# Designing a Minibinder for a LytTR Family Transcriptional Regulator

The surface this binder covers has two characters. One part is the exposed edge of a β-strand, whose backbone is free to pair with a strand from a partner. Beside it lies a greasier patch, where isoleucines and tyrosines from the strand and a neighboring helix come together, bordered by polar loops and a second strand.

The target is a LytTR family transcriptional regulator from the bacterium Dielma fastidiosa, and the sequence used here may be only one domain of it. LytTR domains are best known for binding DNA in bacterial gene regulators. The binder is a 71-residue minibinder. Its structures and its binding effects alike are computed, not measured, and any of them could be wrong.

Target sequence: MKIWLRKSDKISENNIEIYYNGQNDRSIKQIMKIIRLYDTRLKAYDDQHNMFLIPIPLIYYIECVDNKVFIYTKDEVYRSHERFTELKNSYASEGLIQINKNTLVNKIHIQSIQIEKECRRKLFLNNDESLIVNRKYSKQFSI

Starting design: EHFFELRSSNKEDLINIGPLIAEYILNMLAEEEGPDNFDRSDWEVRMELEEDDDEDGSTYSGYLTIRRRER

The predicted pose of the binder on its target:
Amino acid sequence: MKIWLRKSDKISENNIEIYYNGQNDRSIKQIMKIIRLYDTRLKAYDDQHNMFLIPIPLIYYIECVDNKVFIYTKDEVYRSHERFTELKNSYASEGLIQINKNTLVNKIHIQSIQIEKECRRKLFLNNDESLIVNRKYSKQFSI
Amino acid sequence: EHFFELRSSNKEDLINIGPLIAEYILNMLAEEEGPDNFDRSDWEVRMELEEDDDEDGSTYSGYLTIRRRER
């Protein structure tokens, strides 16, 4: 059985049509949530001060180091001019979740979770990086 | 086999969105099989892009397949 989903926003937005086979019936709603986040963009800057609007799903994690906020994508690292607490508060519902004092991870890029000492967790990301979830934040990853 | 056909007038959207779908499917399969039983190298991800020009402009199609390799 082949099933087609079609979504259209009329005036100011790109349309994408997605046709999928029945193997994807139970996954398609979550896939659509990820794709809709693609329209949410975050302002970021490179070392040459060029500005970019980065779709949220392309962000792996955000890290604050010495009051400087860095945005990590698959291939590049950018600077944010927003404060860490502003990003935390603005994008929690968009899947950027806090894992320690200075780090937000995008939950869609978490490949697996390993139990660590002292109630911590180690997150393995799909880009082969890993991050530590401190005890204070680990309840979000229970089970 | 997981199959998607993606269509858009924006080629960059297909290039960026296809891998996001594939990553989700692979993570879902890993969770279903359990981490000790899942090996990503057993799975093939292919994406083929086609351009279709007509009088209204260009449309792009992306054919995304995720399947277990045969052995």

In the starting model, the binder's first strand lies along the target's edge strand. The backbones of Phe3, Glu5 and Arg7 pair with those of the target's Asn21, Tyr19 and Glu17. The binder's first helix then crosses the greasy patch, with Ile17, Leu20, Ile21 and Tyr24 facing target residues such as Ile31, Ile34, Ile35 and Tyr38. Each round below tries one mutation on the parent sequence, meaning the best design so far.

## His2Tyr

The His2Tyr variant probably binds much less strongly than the parent sequence, which stays as it is. Position 2 sits at the start of the binder's first strand. There His2 rests against the target's Gln23 and Asn24 and hydrogen-bonds to Asn24. With tyrosine, the model no longer settles on a trustworthy arrangement of the two proteins, so no new contacts can be read. Tyrosine is bulkier than histidine, and it may simply be too large for this spot.

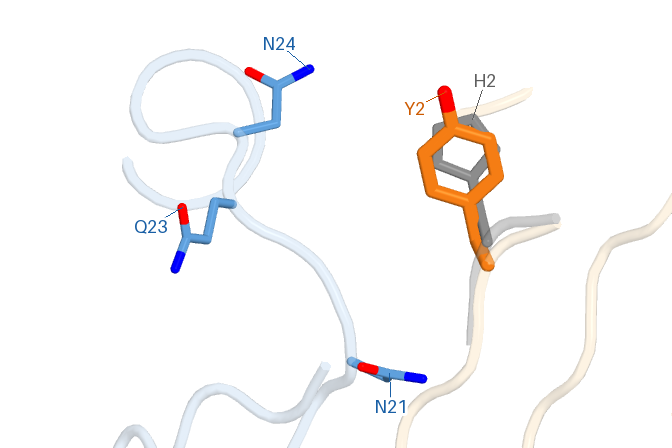
Close-up of His2Tyr with the target's Asn21, Gln23 and Asn24; the old side chain is gray, the new one orange and the target's residues blue. Only one of the repeated predictions is pictured each time, with dashes for its possible hydrogen bonds; only those that persist from model to model count as bonds in the text.

## Leu6Ile

The interaction made by the Leu6Ile variant keeps roughly the predicted strength of the parent sequence, and the mutation is not carried forward. Leu6, in the middle of the first strand, packs against the target's Ile18. Ile6 makes only light contact with Ile16, Glu17 and Ile18. Elsewhere, Leu14 loses its packing on Ile16, and Asn27 loses a hydrogen bond to the backbone of Ile110. The contacts alone would suggest a weaker design, but the swap keeps a greasy side chain of the same size, which may be why so little changes.

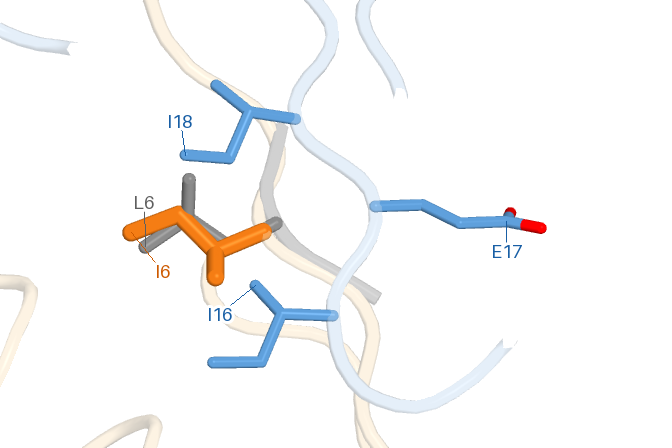
Close-up of Leu6Ile with the target's Ile16, Glu17 and Ile18.

## Phe3Leu

Due to Phe3Leu, the predicted interaction is severely undermined, and the parent sequence stands. Phe3 is a strand residue whose backbone hydrogen-bonds to the target's Asn21 and Asn24, while its ring packs on Asn21. The leucine variant yields no reliable placement against the target. Leucine is also greasy, but it is smaller and has no aromatic ring, so the ring itself probably matters here.

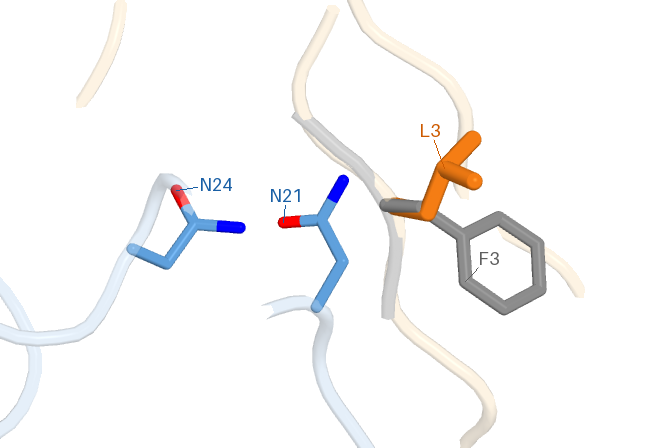
Close-up of Phe3Leu with the target's Asn21 and Asn24.

## Ile66Val

The Ile66Val variant's predicted affinity for the target is about the same, and the parent sequence is kept. Position 66 lies in the binder's third strand and has no steady contact with the target, either as isoleucine or as valine. The mutation trims a greasy side chain slightly, away from the interface, so there is probably little for the target to notice.

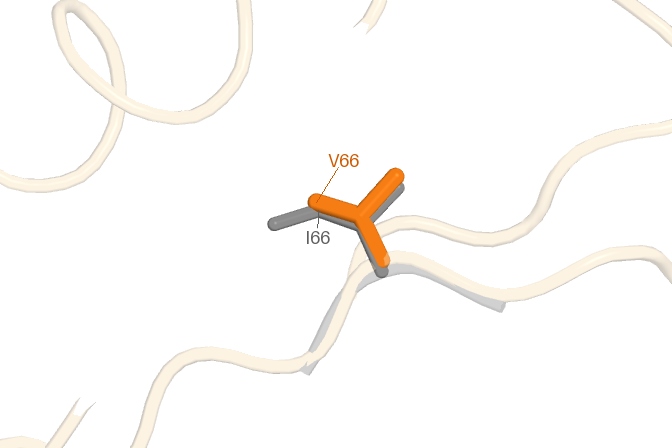
Close-up of Ile66Val, with no target residue close enough to be drawn.

## Leu6Lys

The Leu6Lys variant probably binds far less strongly, so Leu6 remains. This is the same strand position as in Leu6Ile, where the parent's leucine packs on the target's Ile18. With lysine, the model finds no dependable pose. Isoleucine was tolerated here and lysine is not, which suggests that this spot accepts a greasy side chain but not a charged one.

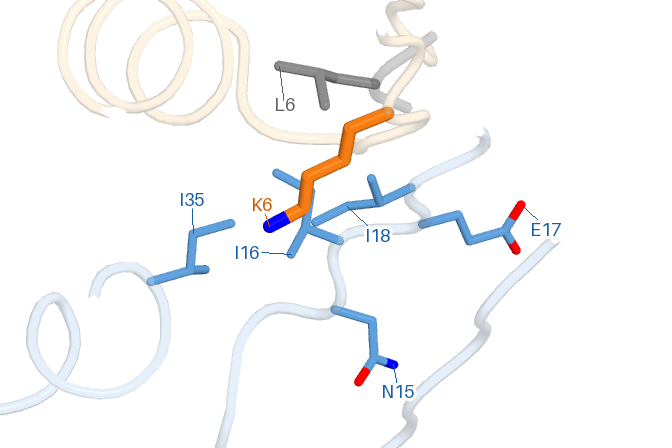
Close-up of Leu6Lys, laid onto the earlier design's pose, with the target's Asn15, Ile16, Glu17, Ile18 and Ile35.

## Arg7Glu

The interaction made by the Arg7Glu variant is predicted to lose a great deal of strength against the parent sequence, which is unchanged. Arg7 is further along the first strand. Its backbone pairs with that of the target's Glu17, and its side chain lies against Tyr19. Once glutamate is in place, the modelled complex loses its definition. The mutation turns a positive charge into a negative one next to the target's own Glu17, so repulsion between like charges is a likely cause.

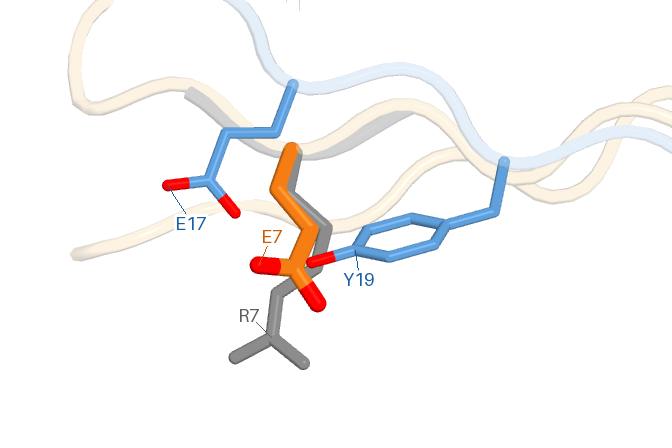
Close-up of Arg7Glu with the target's Glu17 and Tyr19.

## Glu5Asp

Due to Glu5Asp, the interaction is expected to be essentially undisturbed, and the parent sequence keeps its glutamate. Glu5 is a mid-strand residue that pairs through its backbone with the target's Tyr19 and also packs its side chain on that tyrosine. Asp5 keeps the backbone pairing but loses the packing. Aspartate is shorter but carries the same negative charge, and that similarity may be enough at this position.

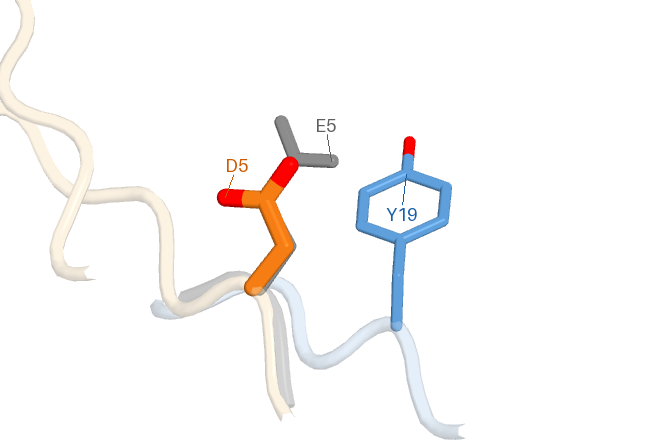
Close-up of Glu5Asp with the target's Tyr19.

## Ile17Leu

The Ile17Leu variant's predicted affinity for the target is sharply decreased, and Ile17 stays. This residue is on the first helix, in the greasy patch, where it packs on the target's Ile16, Ile35 and Tyr38. Leu17 touches the same three residues. The losses appear elsewhere: a backbone hydrogen bond from Phe3 to Asn21, the packing of Leu14 on Ile16, and that of Ile21 on Ile35. Leucine matches isoleucine in size and greasiness, so these contacts don't fully explain such a large drop.

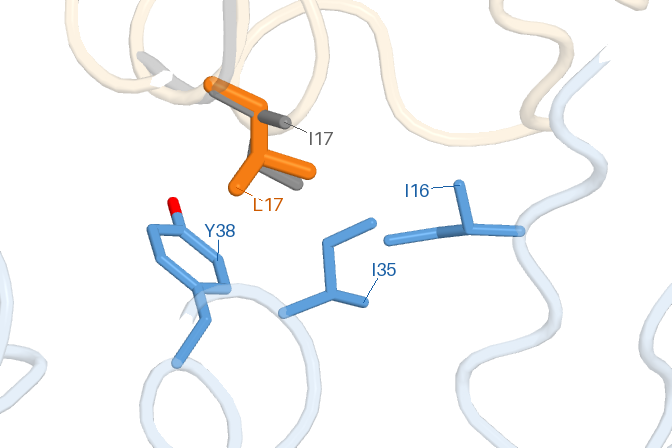
Close-up of Ile17Leu with the target's Ile16, Ile35 and Tyr38.

## Pro19Asp

The Pro19Asp variant is predicted to bind more strongly, and it becomes the new parent sequence. Pro19 is on the first helix and has no steady contact with the target. Asp19 grazes the target's Lys74, and the attraction between opposite charges may help, though the contact is slight. Other contacts shift too. Ser8 now packs on Ile16, Leu20 reaches Tyr38, and Glu23 hydrogen-bonds to Tyr60. In exchange, Leu14 loses its firm packing on Ile16, and Asn27 loses its hydrogen bond to the backbone of Ile110.

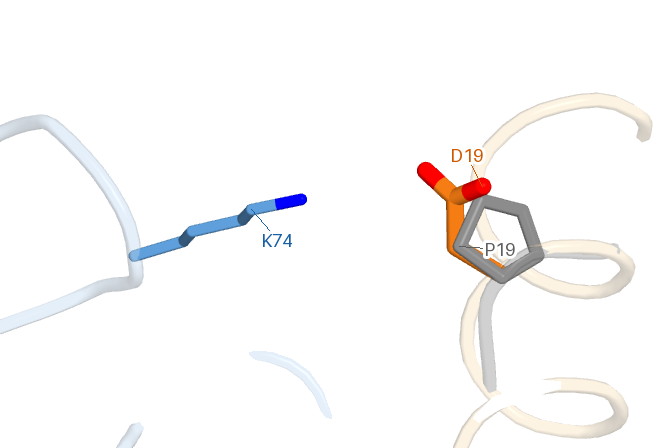
Close-up of Pro19Asp with the target's Lys74.

## Ile66Val, on the Asp19 parent

The interaction made by the Ile66Val variant again keeps about the predicted strength of the parent sequence, which is retained. The background now contains Asp19, but position 66 still sits on the third strand without steady contact with the target, before and after the mutation. A small trim to a greasy side chain remote from the target again seems to make little difference.

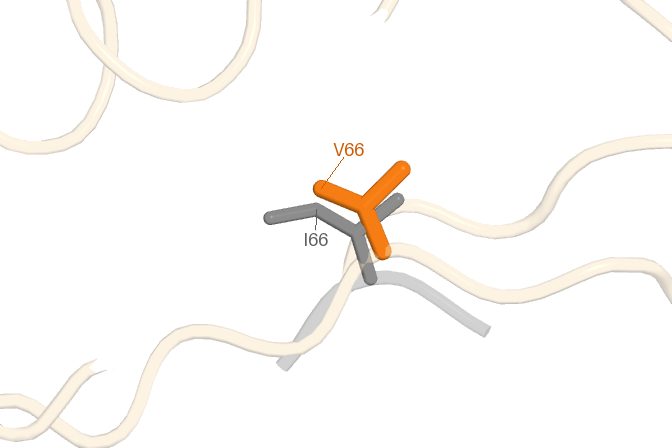
Close-up of Ile66Val, with no target residue close enough to be drawn.

## Ala30Val

Due to Ala30Val, the predicted interaction is reinforced, and the mutation joins Asp19 in the parent sequence. Ala30 is towards the end of the first helix and has no steady contact with the target. Val30 packs on the target's Gln111, probably because its larger side chain can reach what alanine's cannot. Nearby, Asn27 also comes to pack on Gln111, and Pro35, in the loop after the helix, packs on Ser112.

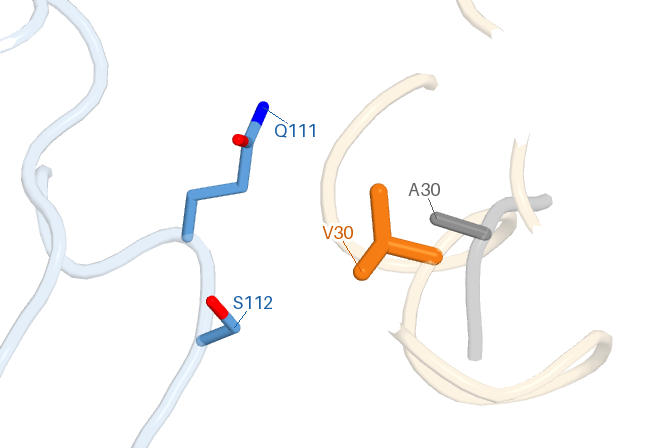
Close-up of Ala30Val with the target's Gln111 and Ser112.

## His2Gln

The His2Gln variant's predicted affinity for the target is decreased, so His2 is kept. In the parent, His2 still packs on the target's Gln23 and Asn24 and hydrogen-bonds to Asn24. Gln2 leaves them and only brushes the target's Met1 and Ile3. Its neighbors suffer as well: Glu1 loses its backbone hydrogen bond to Asn21, and Phe3 loses both a backbone hydrogen bond to Asn21 and its packing there. Glutamine is polar like histidine but has no ring, so polarity alone seems not to be enough.

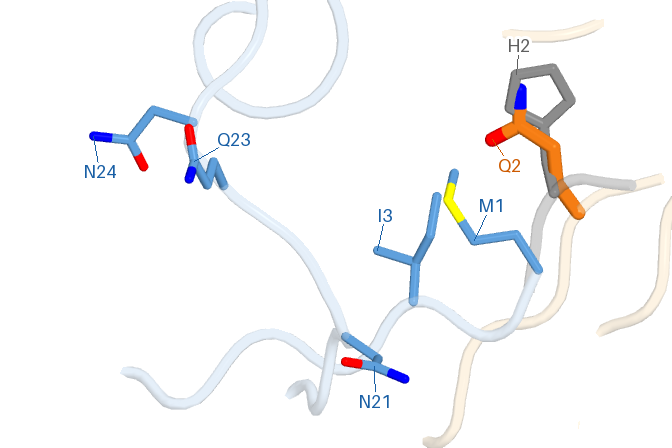
Close-up of His2Gln with the target's Met1, Ile3, Asn21, Gln23 and Asn24.

## Leu14Lys

The Leu14Lys variant probably binds far less strongly, and the parent sequence does not change. Leu14 is near the start of the first helix, where it now has only a light touch on the target's Ile16. With lysine there, the predicted complex can't be placed with any confidence. A likely reason is that a positive charge is poorly suited to a site facing a greasy isoleucine.

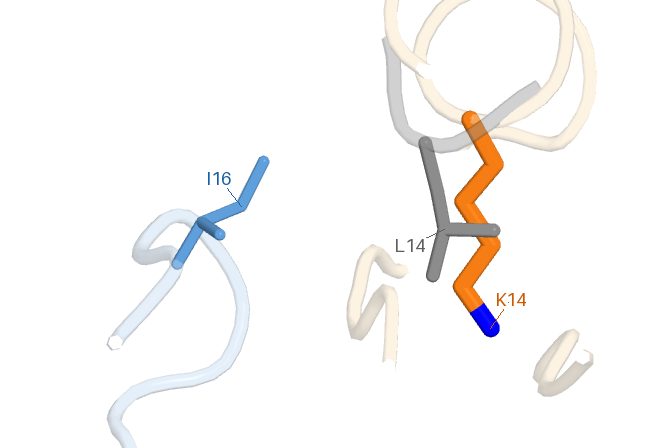
Close-up of Leu14Lys with the target's Ile16.

## Asp13Tyr

The interaction made by the Asp13Tyr variant is predicted to hold about the same strength as the parent sequence, which keeps Asp13. Just before Leu14 on the helix, Asp13 hydrogen-bonds to the target's Tyr38 and packs on it. Tyr13 gives up that hydrogen bond but packs on Asn14, Ile16 and Tyr38, while Ile21 loses its packing on Ile35. The broader contact of a large aromatic side chain may make up for the lost polar one.

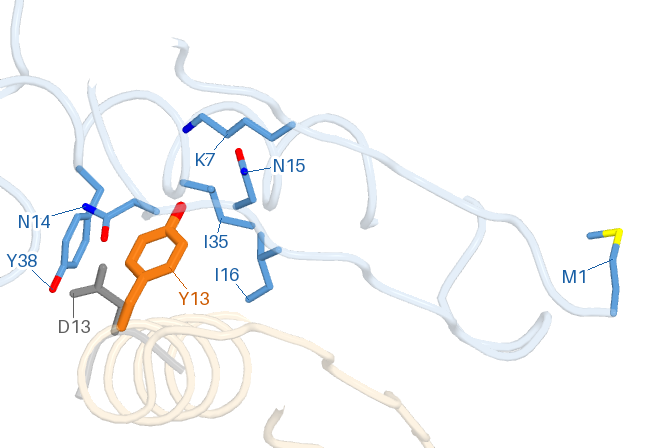
Close-up of Asp13Tyr with the target's Met1, Lys7, Asn14, Asn15, Ile16, Ile35 and Tyr38.

## Ser8Ile

Due to Ser8Ile, the predicted interaction is heavily undermined, and Ser8 stays. At the end of the first strand, Ser8 hydrogen-bonds to the backbone of the target's Asn15 and packs on Ile16. Ile8 keeps the packing but loses the hydrogen bond, which its greasy side chain cannot make; that may be part of the cause. The other end of the strand changes partners: Glu1 and Phe3 form new backbone pairings with the target's Met1 and Ile3. Meanwhile, Glu1 loses its bond to Asn21, and His2 loses its packing on Gln23 and its hydrogen bond to Asn24.

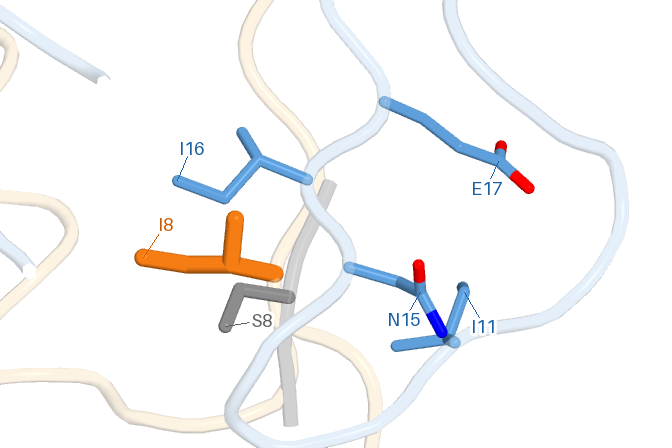
Close-up of Ser8Ile with the target's Ile11, Asn15, Ile16 and Glu17.

## Asn27Phe

The Asn27Phe variant's predicted affinity for the target is decreased, and the parent sequence keeps its asparagine. On the second half of the first helix, Asn27 hydrogen-bonds to the backbone of the target's Ile108 and Ile110 and to Asn126, and it packs on Gln111. Phe27 merely skims Ile110 and Gln111. Asp13 gains a salt bridge with the target's Arg41 and Glu23 a hydrogen bond to Asn126, but Glu23, Val30 and Pro35 lose their packing on His109, Gln111 and Ser112. Phenylalanine's side chain cannot replace the lost hydrogen bonds, which probably accounts for much of the decline.

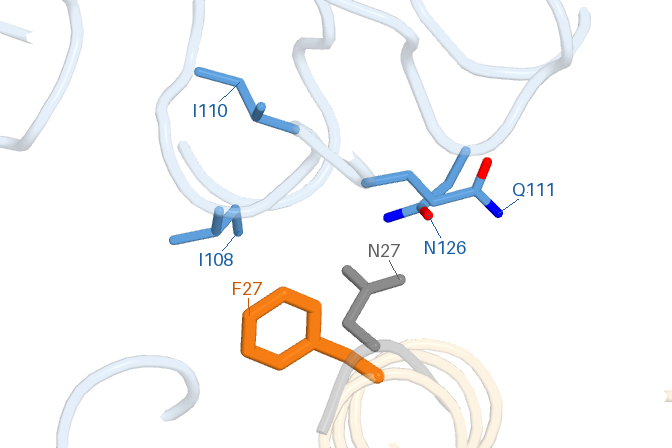
Close-up of Asn27Phe with the target's Ile108, Ile110, Gln111 and Asn126.

## Asp56Glu

The Asp56Glu variant probably binds about as strongly as the parent sequence, which is left alone. Position 56 is in a loop of the binder and has no steady contact with the target with either side chain. The mutation also preserves the negative charge, so a neutral result is unsurprising.

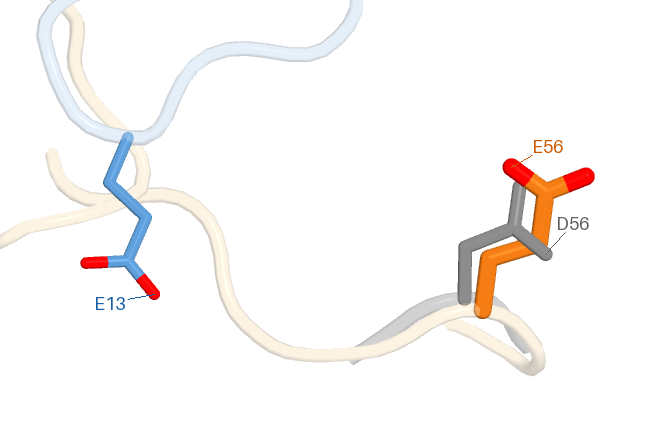
Close-up of Asp56Glu with the target's Glu13.

## Leu14Trp

The interaction made by the Leu14Trp variant is predicted to lose strength against the parent sequence, so Leu14 remains. The parent's leucine lightly touches the target's Ile16, whereas Trp14 has no steady contact at all. Around it, His2 loses its packing on Gln23, Phe3 a backbone hydrogen bond to Asn21, and Arg7 its packing on Tyr19. Tryptophan is greasy but much larger than leucine, so size may be the problem here.

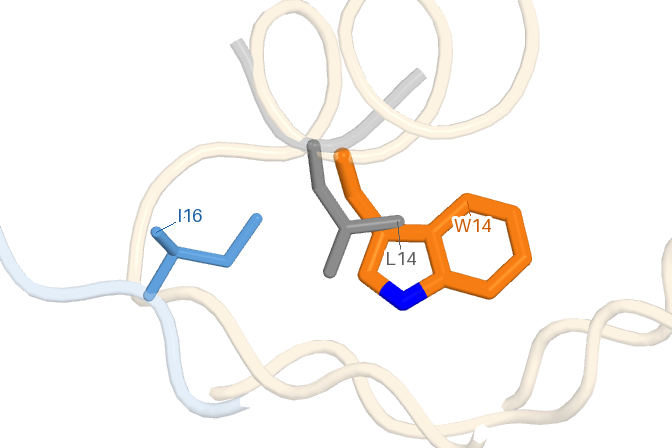
Close-up of Leu14Trp with the target's Ile16.

## The best design

The best design is the parent sequence carrying Pro19Asp and Ala30Val. Its predicted binding is far stronger than that of the starting design, and the model places it confidently on the target.

Best design: EHFFELRSSNKEDLINIGDLIAEYILNMLVEEEGPDNFDRSDWEVRMELEEDDDEDGSTYSGYLTIRRRER

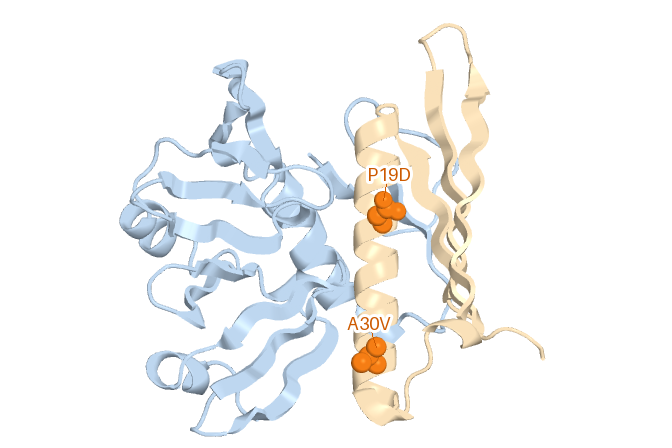
The whole final complex, with the target in pale blue, the binder in pale orange and the side chains that differ from the start as orange spheres.

## What this target wants from a binder

The predictions favor a binder that pairs a strand with the target's edge and lays a helix over its greasy patch. Along the strand, they favor histidine at position 2, where neither tyrosine nor glutamine does as well, and phenylalanine rather than leucine at position 3. Position 5 accepts either acidic residue. Position 6 wants a greasy side chain, leucine or isoleucine, and not lysine. Position 7 favors arginine over glutamate near the target's Glu17, and position 8 favors small, polar serine over isoleucine.

On the helix, position 13 tolerates both aspartate and tyrosine by the target's Tyr38. Position 14 favors leucine over charged lysine or bulky tryptophan. Position 17 favors isoleucine over even the closely related leucine, for reasons the contacts leave unclear. Asparagine suits position 27, where it can hydrogen-bond to the target's backbone. Aspartate at 19 and valine at 30 each bring a predicted gain; the valine was tested only with Asp19 already present. Leu20, Ile21 and Tyr24 also pack on the greasy patch, but no mutation tests them.

The main things to avoid, as the predictions have it, are lysine against the isoleucines, a negative charge at position 7, and greasy replacements for side chains that hydrogen-bond to the target's backbone. Small, conservative changes away from the interface, as at positions 56 and 66, are predicted to matter little.